The target was a DUF3168 domain-containing protein from Caballeronia.

Target sequence: MSANQIVERALKHLADGHVFPDVAEQGVRPPWIVYQFSGGEITVDLSGTLFDYYQARVQIAVWHPTPQGRSSLMQKVLHALIAPDVGAVPLGAPGDVYEHETQLHGSRVDVNLWCKF

Starting minibinder sequence: SIREIVERFVEELKQSKQDEEVYQKFVKELVIELEKEGISDKKIIRVLSSLFELYLVVKEYKKNGVGEERIKEIIEEIERIVN

Computed backbone of the complex, before any changes:
């Protein structure tokens, strides 16, 4: 299962299913979640084996009309990603932001997760 | 043994200035041993996730001396995954 599929499956129940790679679809009403793989992939040479493991870095942003809803949604995102069946490791606390163009409250976090090809 | 490999990882990382190289070395070593012991791919992923958490905790310990108990907890967690 690819890193994209892992993240999408883990988060698809949140934000009324408004979970998108990179950018939200045009016309979607907040709240929504976007995720972006930012590189940081570490290729592990397992030559002579059938196993290829790699580590992915994922940036996740939540967007919500209220600061309280933003924080609640980010907590739900983190709980879903750190669950043992996903095993993501946060690289720091979420950072909050306000987007004036959309008047939405955002929060961003980076996580690493191990995947098999 | 898996525990011995993880304990060596912690000790080498504590003394290293090339932390990522130590991490990658032990990821390879640990995967080889886990596969030899017949550990499932799902469990290998869980061990690697815990090893990355351990990597971060040991780096913090090197910087400020914090997290020795967490280091021990993660080693025990890795043992539980494998058993």
């Amino acid at each position: 299962m690819s890193a994209n599929q892992i993240v999408e499956r883990a988060l698809k129940h949140l934000a009324d299913g408004h979970v998108f790679p990179d950018v939200a679809e045009q016309g979607v009403r907040p709240p929504w979640i976007v995720y972006q793989f930012s590189g940081g992939e570490i290729t592990v040479d397992l030559s002579g084996t059938l196993f290829d493991y790699y580590q992915a870095r994922v940036q996740i942003a939540v967007w919500h009309p209220t600061p309280q809803g933003r924080s609640s949604l980010m907590q739900k995102v983190l709980h879903a990603l750190i669950a043992p069946d996903v095993g993501a490791v946060p690289l720091g606390a979420p950072g909050d932001v306000y987007e004036h163009e959309t008047q939405l409250h955002g929060s961003r976090v980076d996580v690493n997760l191990w995947c098999k090809f | 043994s898996i525990r011995e490999i993880v304990e060596r990882f912690v000790e080498e990382l504590k003394q290293s200035k090339q932390d990522e190289e130590v991490y990658q070395k032990f990821v390879k070593e640990l995967v080889i041993e886990l596969e030899k012991e017949g550990i499932s791919d799902k469990k290998i992923i869980r061990v690697l996730s815990s090893l990355f958490e351990l990597y971060l905790v040991v780096k913090e310990y090197k910087k400020n001396g914090v997290g020795e108990e967490r280091i021990k907890e993660i080693i025990e967690e890795i043992e539980r995954i494998v058993n």

All structures and effects on binding were computed predictions rather than measurements.

The first step combined two binder mutations, Val27Tyr in helix 2 and Glu53Lys in helix 3. Val27 had rested against target Trp114, while Glu53 had only grazed target Val89. Predicted binding was improved, and the double mutant became the working design. Tyr27 kept the Trp114 contact, reached target Phe51 and hydrogen-bonded to target Thr43. Lys53 settled against Val89, although binder Phe52 lost contact with target Gln55. The reach and hydroxyl of tyrosine offered a plausible explanation, but this step did not separate the two mutations.

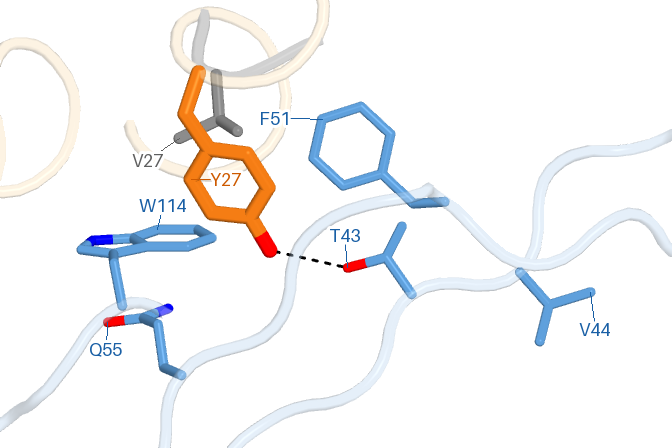
Val27Tyr is shown with target Thr43, Phe51 and Trp114, the old side chain in gray, the new one in orange and target residues in blue. Only one of the repeated predictions is pictured each time, with dashes for its possible hydrogen bonds; the text goes by what most predictions agree on, which may be fewer bonds.

Step 2 introduced Lys28Phe in helix 2, where the lysine had lain against target Thr43 and Phe51. The variant was a much poorer predicted binder and was discarded. Phe28 touched only Phe51. Some contacts formed elsewhere, but binder Tyr23 and Leu48 lost their hydrogen bonds to target Trp114, as did binder Tyr27 to Thr43. The rigid ring may have shifted how the helices sat on the target.

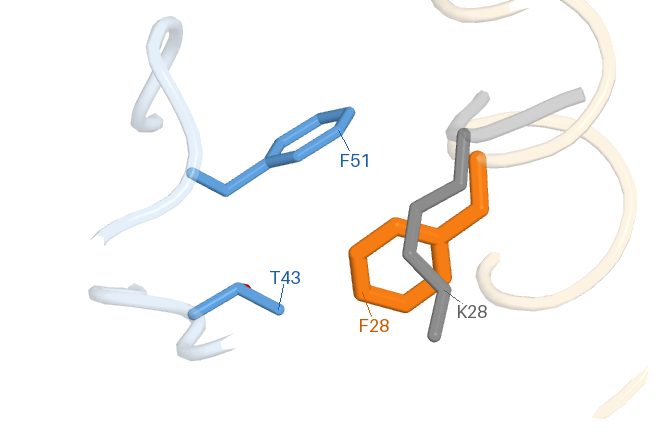
Lys28Phe is shown beside target Thr43 and Phe51.

In step 3, Gln24Glu changed a helix 2 residue that had made only slight contact with target Thr43. Predicted binding was reduced, so Gln24 stayed. The glutamate made the same marginal contact, and the contacts did not explain the cost of adding a negative charge.

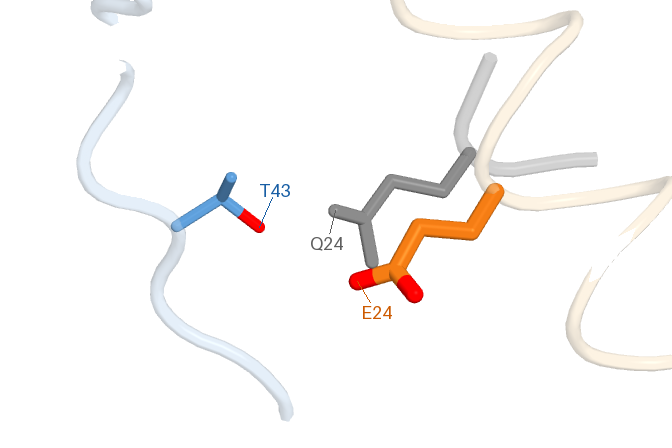
Gln24Glu appears next to target Thr43.

Arg46Trp, in step 4, replaced a helix 3 arginine that had brushed Pro84 in a target loop. By the model, this variant was less likely to bind, and it was set aside. Trp46 made fuller contact with Pro84, but the hydrogen bonds from binder Tyr23 to target Trp114 and from binder Tyr27 to target Thr43 disappeared. Accommodating the bulky indole probably cost more across the interface than the new contacts returned.

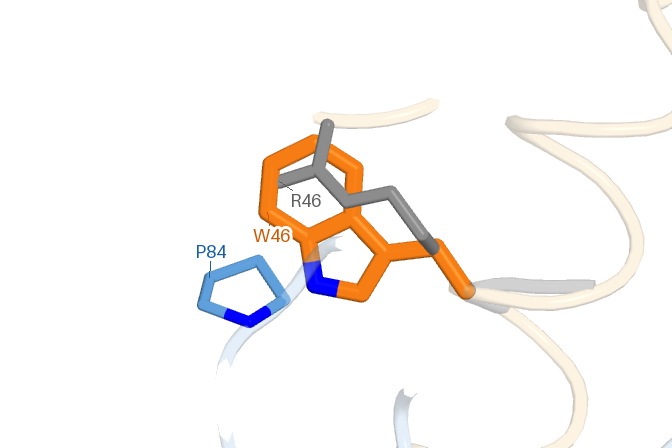
Arg46Trp is drawn with target Pro84.

Step 5 tested Tyr23Leu in helix 2, where the tyrosine had hydrogen-bonded to Trp114 on a target strand. The mutation was predicted to diminish binding sharply and was not kept. Leu23 found no stable partner on the target. Binder Tyr27 also lost its bond to target Thr43, and binder Ile45 its contact with target Cys115. Leucine, being shorter and lacking a hydroxyl, apparently could not anchor this part of the helix.

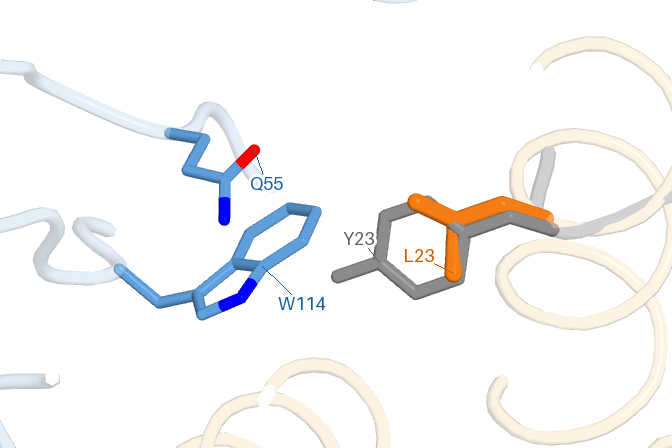
Tyr23Leu is shown with target Gln55 and Trp114.

Step 6 paired Ile44Phe with Leu48Tyr, a turn apart in helix 3. Both original residues had leaned on target Tyr53, and Leu48 had also met target Trp114 through packing and a backbone hydrogen bond. Predicted binding was greatly reduced, and neither mutation was retained. The variant could not be placed reliably on the target, leaving its contacts unknown. The aromatic rings may have overfilled a closely fitted patch, though their separate effects were unresolved.

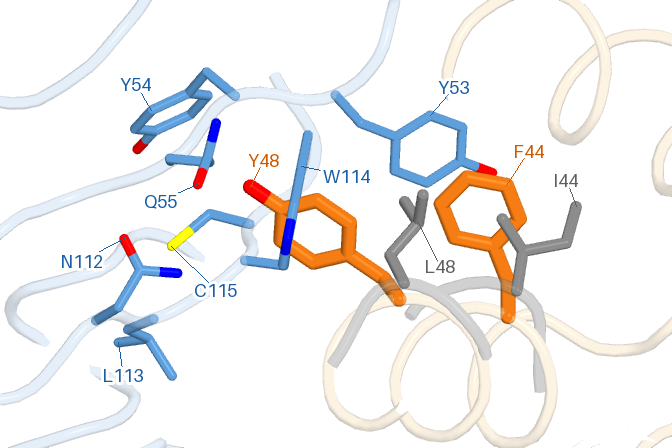
Ile44Phe and Leu48Tyr are laid onto the working design's pose near target Tyr53, Gln55 and Trp114.

In step 7, Arg46Ile replaced the helix 3 arginine at the edge of target Pro84. The result was a far poorer predicted binder, and the working design stood. Ile46 only skimmed target Pro84, Asp85 and Gly87, while the rest of the interface rearranged as in step 2, losing the same hydrogen bonds to target Trp114 and Thr43. A side chain branched close to the backbone may have suited neither the helix nor the facing loop.

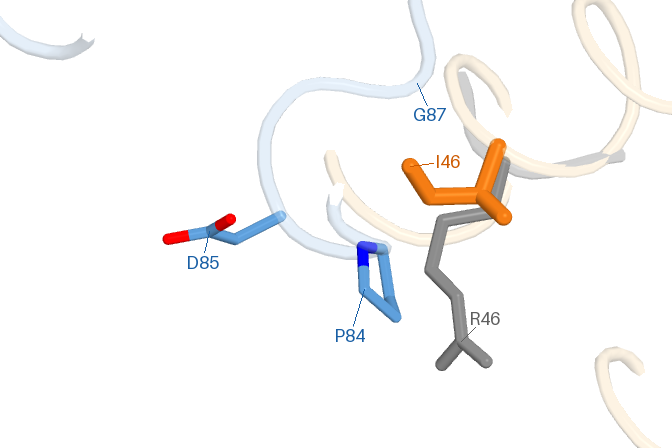
Arg46Ile is shown near target Pro84, Asp85 and Gly87.

Step 8 made Tyr27Arg in helix 2. The tyrosine had hydrogen-bonded to target Thr43 and lain against target Phe51 and Trp114. The model rated the variant much less likely to bind, and it was dropped. Arg27 preserved the Thr43 bond and the Trp114 contact but missed Phe51, and binder Tyr23 lost its bond to Trp114. Hydrogen bonding to Thr43 thus seemed insufficient, perhaps because these aromatic surroundings favored a neutral ring over a flexible, charged chain.

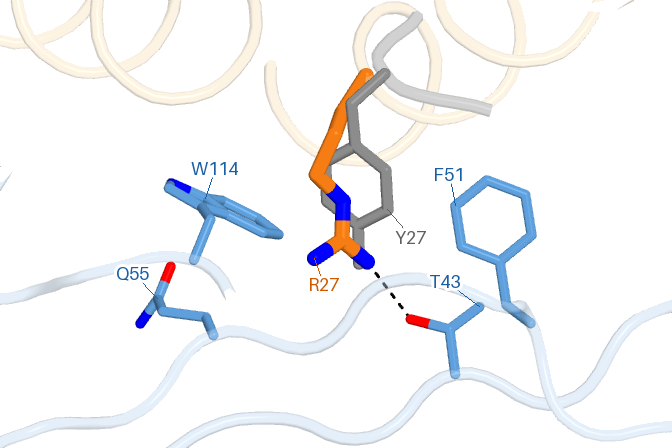
Tyr27Arg appears with target Thr43, Phe51 and Trp114.

Asp41Tyr followed in step 9. In helix 3, the aspartate had formed a salt bridge with target Lys116 and a hydrogen bond with target Tyr53. Predicted binding was strongly reduced, so Asp41 remained. Tyr41 still touched both residues but made neither polar interaction. With no contact changes elsewhere, loss of the carboxylate was the likely cause.

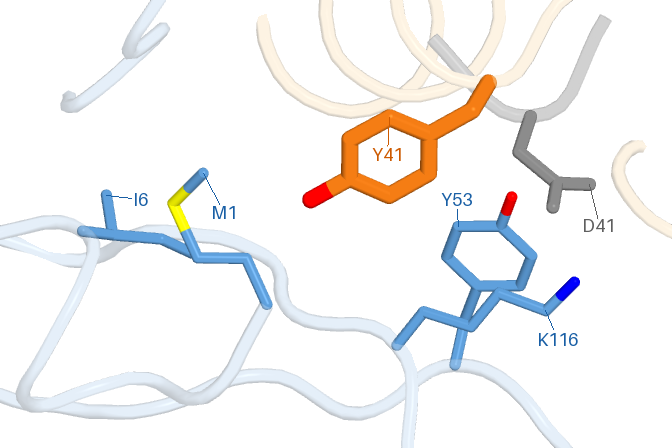
Asp41Tyr is drawn with target Met1, Ile6, Tyr53 and Lys116.

Step 10 examined Leu48Phe, at the helix 3 position that had bridged target Tyr53 and Trp114. This mutation was predicted to diminish binding greatly and was rejected. Phe48 contacted both rings but lost the backbone hydrogen bond to Trp114. Binder Tyr23 also lost its hydrogen bond, and binder Tyr27 parted from Trp114 and target Thr43. The extra bulk plausibly displaced Trp114 relative to the binder, whose Ser49 and Phe52 now touched it.

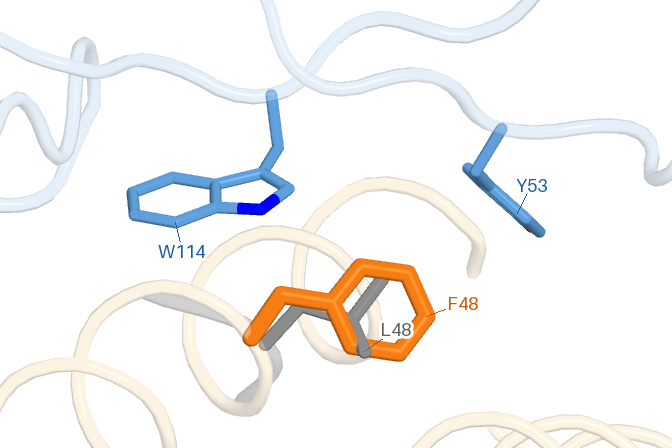
Leu48Phe is shown with target Tyr53 and Trp114.

In step 11, Asp41Leu put a nonpolar side chain of similar shape in place of the aspartate that had engaged target Tyr53 and Lys116. By the model, the variant was far less likely to bind, and it was not carried forward. No dependable bound arrangement emerged. Together with step 9, this suggested that the position depended on its charge and hydrogen bonding more than on filling space.

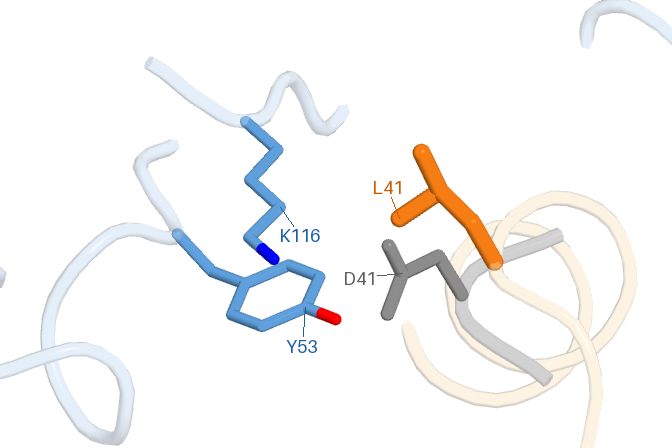
Asp41Leu appears beside target Tyr53 and Lys116.

Step 12 introduced Ser49Asn in helix 3, where the serine had sat against target Gly87 and hydrogen-bonded to its backbone. The mutation was predicted to boost binding and entered the working design. Asn49 stayed against Gly87, added contact with target Trp114, and hydrogen-bonded to the backbones of target Val86 and Trp114. Its longer side chain, with an amide able both to donate and to accept, probably allowed it to link the target's loop and strand.

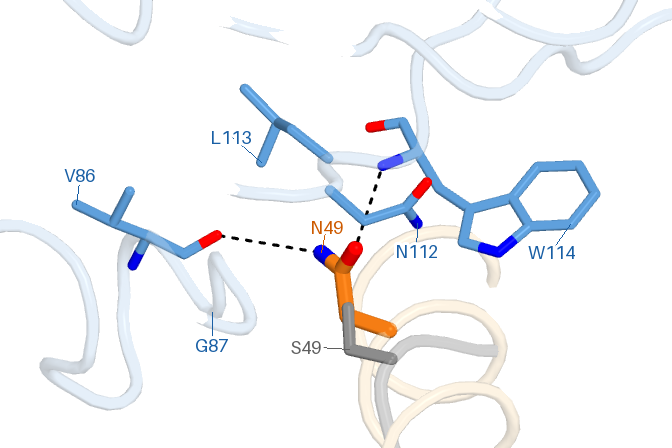
Ser49Asn is shown with target Val86, Gly87 and Trp114.

Step 13 applied Arg46Leu to the helix 3 arginine that had lightly contacted target Pro84. The variant was a better predicted binder and became the working design. Leu46 nestled against target Asp85 and Val86 without disturbing other contacts. Smaller than tryptophan and more favorable in a helix than isoleucine, leucine may have fitted the loop where they had not. However, only leucine was tested alongside binder Asn49, which could also have mattered.

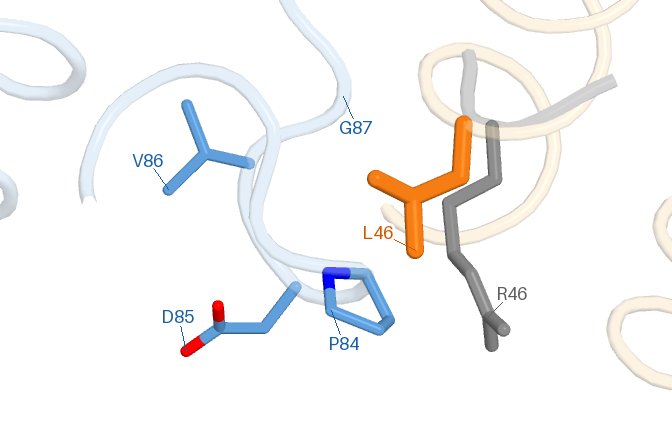
Arg46Leu is drawn with target Pro84, Asp85, Val86 and Gly87.

In step 14, Phe52Leu altered a helix 3 residue that had covered target Val89, Leu91 and Asn112. Predicted binding was reduced, and Phe52 was retained. Leu52 reached Val89 and Asn112 but not Leu91. The smaller side chain presumably buried less nonpolar surface, a loss not offset by new interactions of binder Asn49 with target Gly87 and binder Lys53 with Val89.

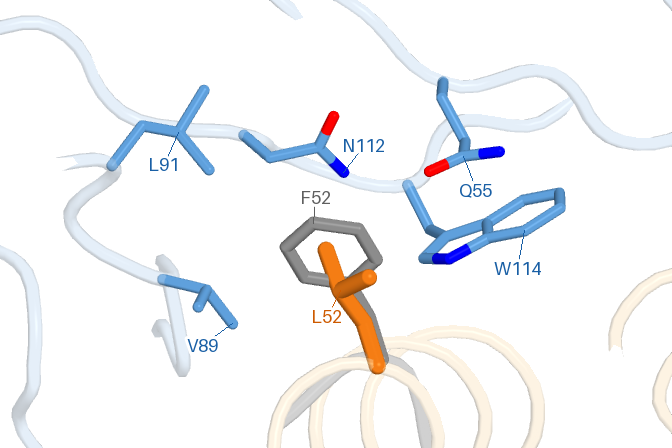
Phe52Leu is shown with target Val89, Leu91 and Asn112.

Step 15 made Asn49Ile, replacing the helix 3 amide that had bonded to the backbones of target Val86 and Trp114. This gave a much poorer predicted binder, which was discarded. Ile49 still touched target Gly87 and Trp114, but its side chain could form no hydrogen bonds. Helix 2 contacts also changed, with binder Tyr23 leaving Trp114 for target Gln55. Covering polar backbone groups without bonding to them was a likely penalty.

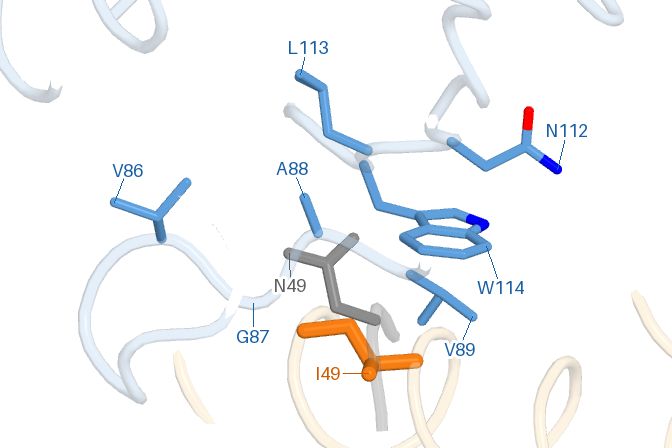
Asn49Ile appears with target Val86, Gly87 and Trp114.

Tyr27Val, in step 16, restored the starting residue where tyrosine had engaged target Thr43, Phe51 and Trp114. The reversion was predicted to diminish binding, so Tyr27 stayed. Val27 touched both aromatic residues but could not hydrogen-bond to Thr43, and binder Gln24 lost contact with that threonine too. Because binder Lys53 remained, the comparison showed a contribution from tyrosine itself, probably through its combination of ring and hydroxyl.

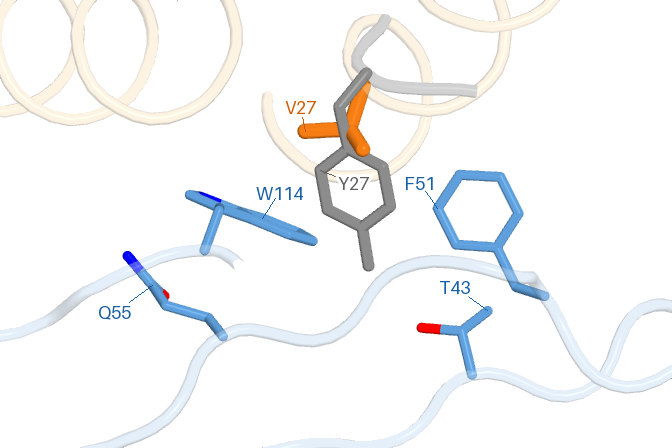
Tyr27Val is shown with target Thr43, Phe51 and Trp114.

The best design was the one reached in step 13, carrying Val27Tyr, Arg46Leu, Ser49Asn and Glu53Lys. It was a far better predicted binder than the starting design, and its interface was modelled with confidence.

Final sequence: SIREIVERFVEELKQSKQDEEVYQKFYKELVIELEKEGISDKKIILVLNSLFKLYLVVKEYKKNGVGEERIKEIIEEIERIVN

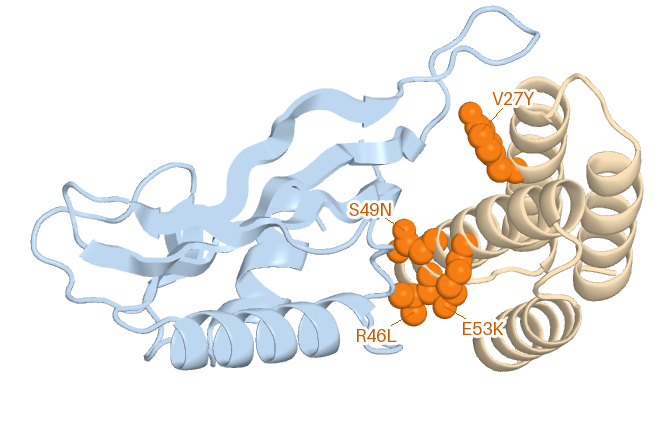
The whole final complex is shown with the target in pale blue, the binder in pale orange and side chains that differ from the start as orange spheres.

Overall, the predictions favored a binder whose helices 2 and 3 fitted closely around target Tyr53 and Trp114, held by specific polar interactions. In helix 2, they favored tyrosines at positions 23 and 27, hydrogen-bonding to target Trp114 and Thr43 respectively. In helix 3, they favored aspartate at 41 for target Lys116 and Tyr53, and asparagine at 49 for the target's backbone. Nonpolar contact came from aliphatic binder residues at 44, 45 and 48 over the target's strands, leucine at 46 against target Asp85 and Val86, and phenylalanine at 52 reaching target Leu91. Binder Ile45 was never varied, and the roles of binder Ile44 and Lys53 were not isolated.

The predictions disfavored the aromatic replacements tried at binder positions 28, 46 and 48, along with isoleucine at 46, glutamate at 24, arginine or valine at 27, and leucine at 52. They also weighed heavily against giving up the polar interactions of binder Tyr23, Asp41 or Asn49 for a more hydrophobic side chain.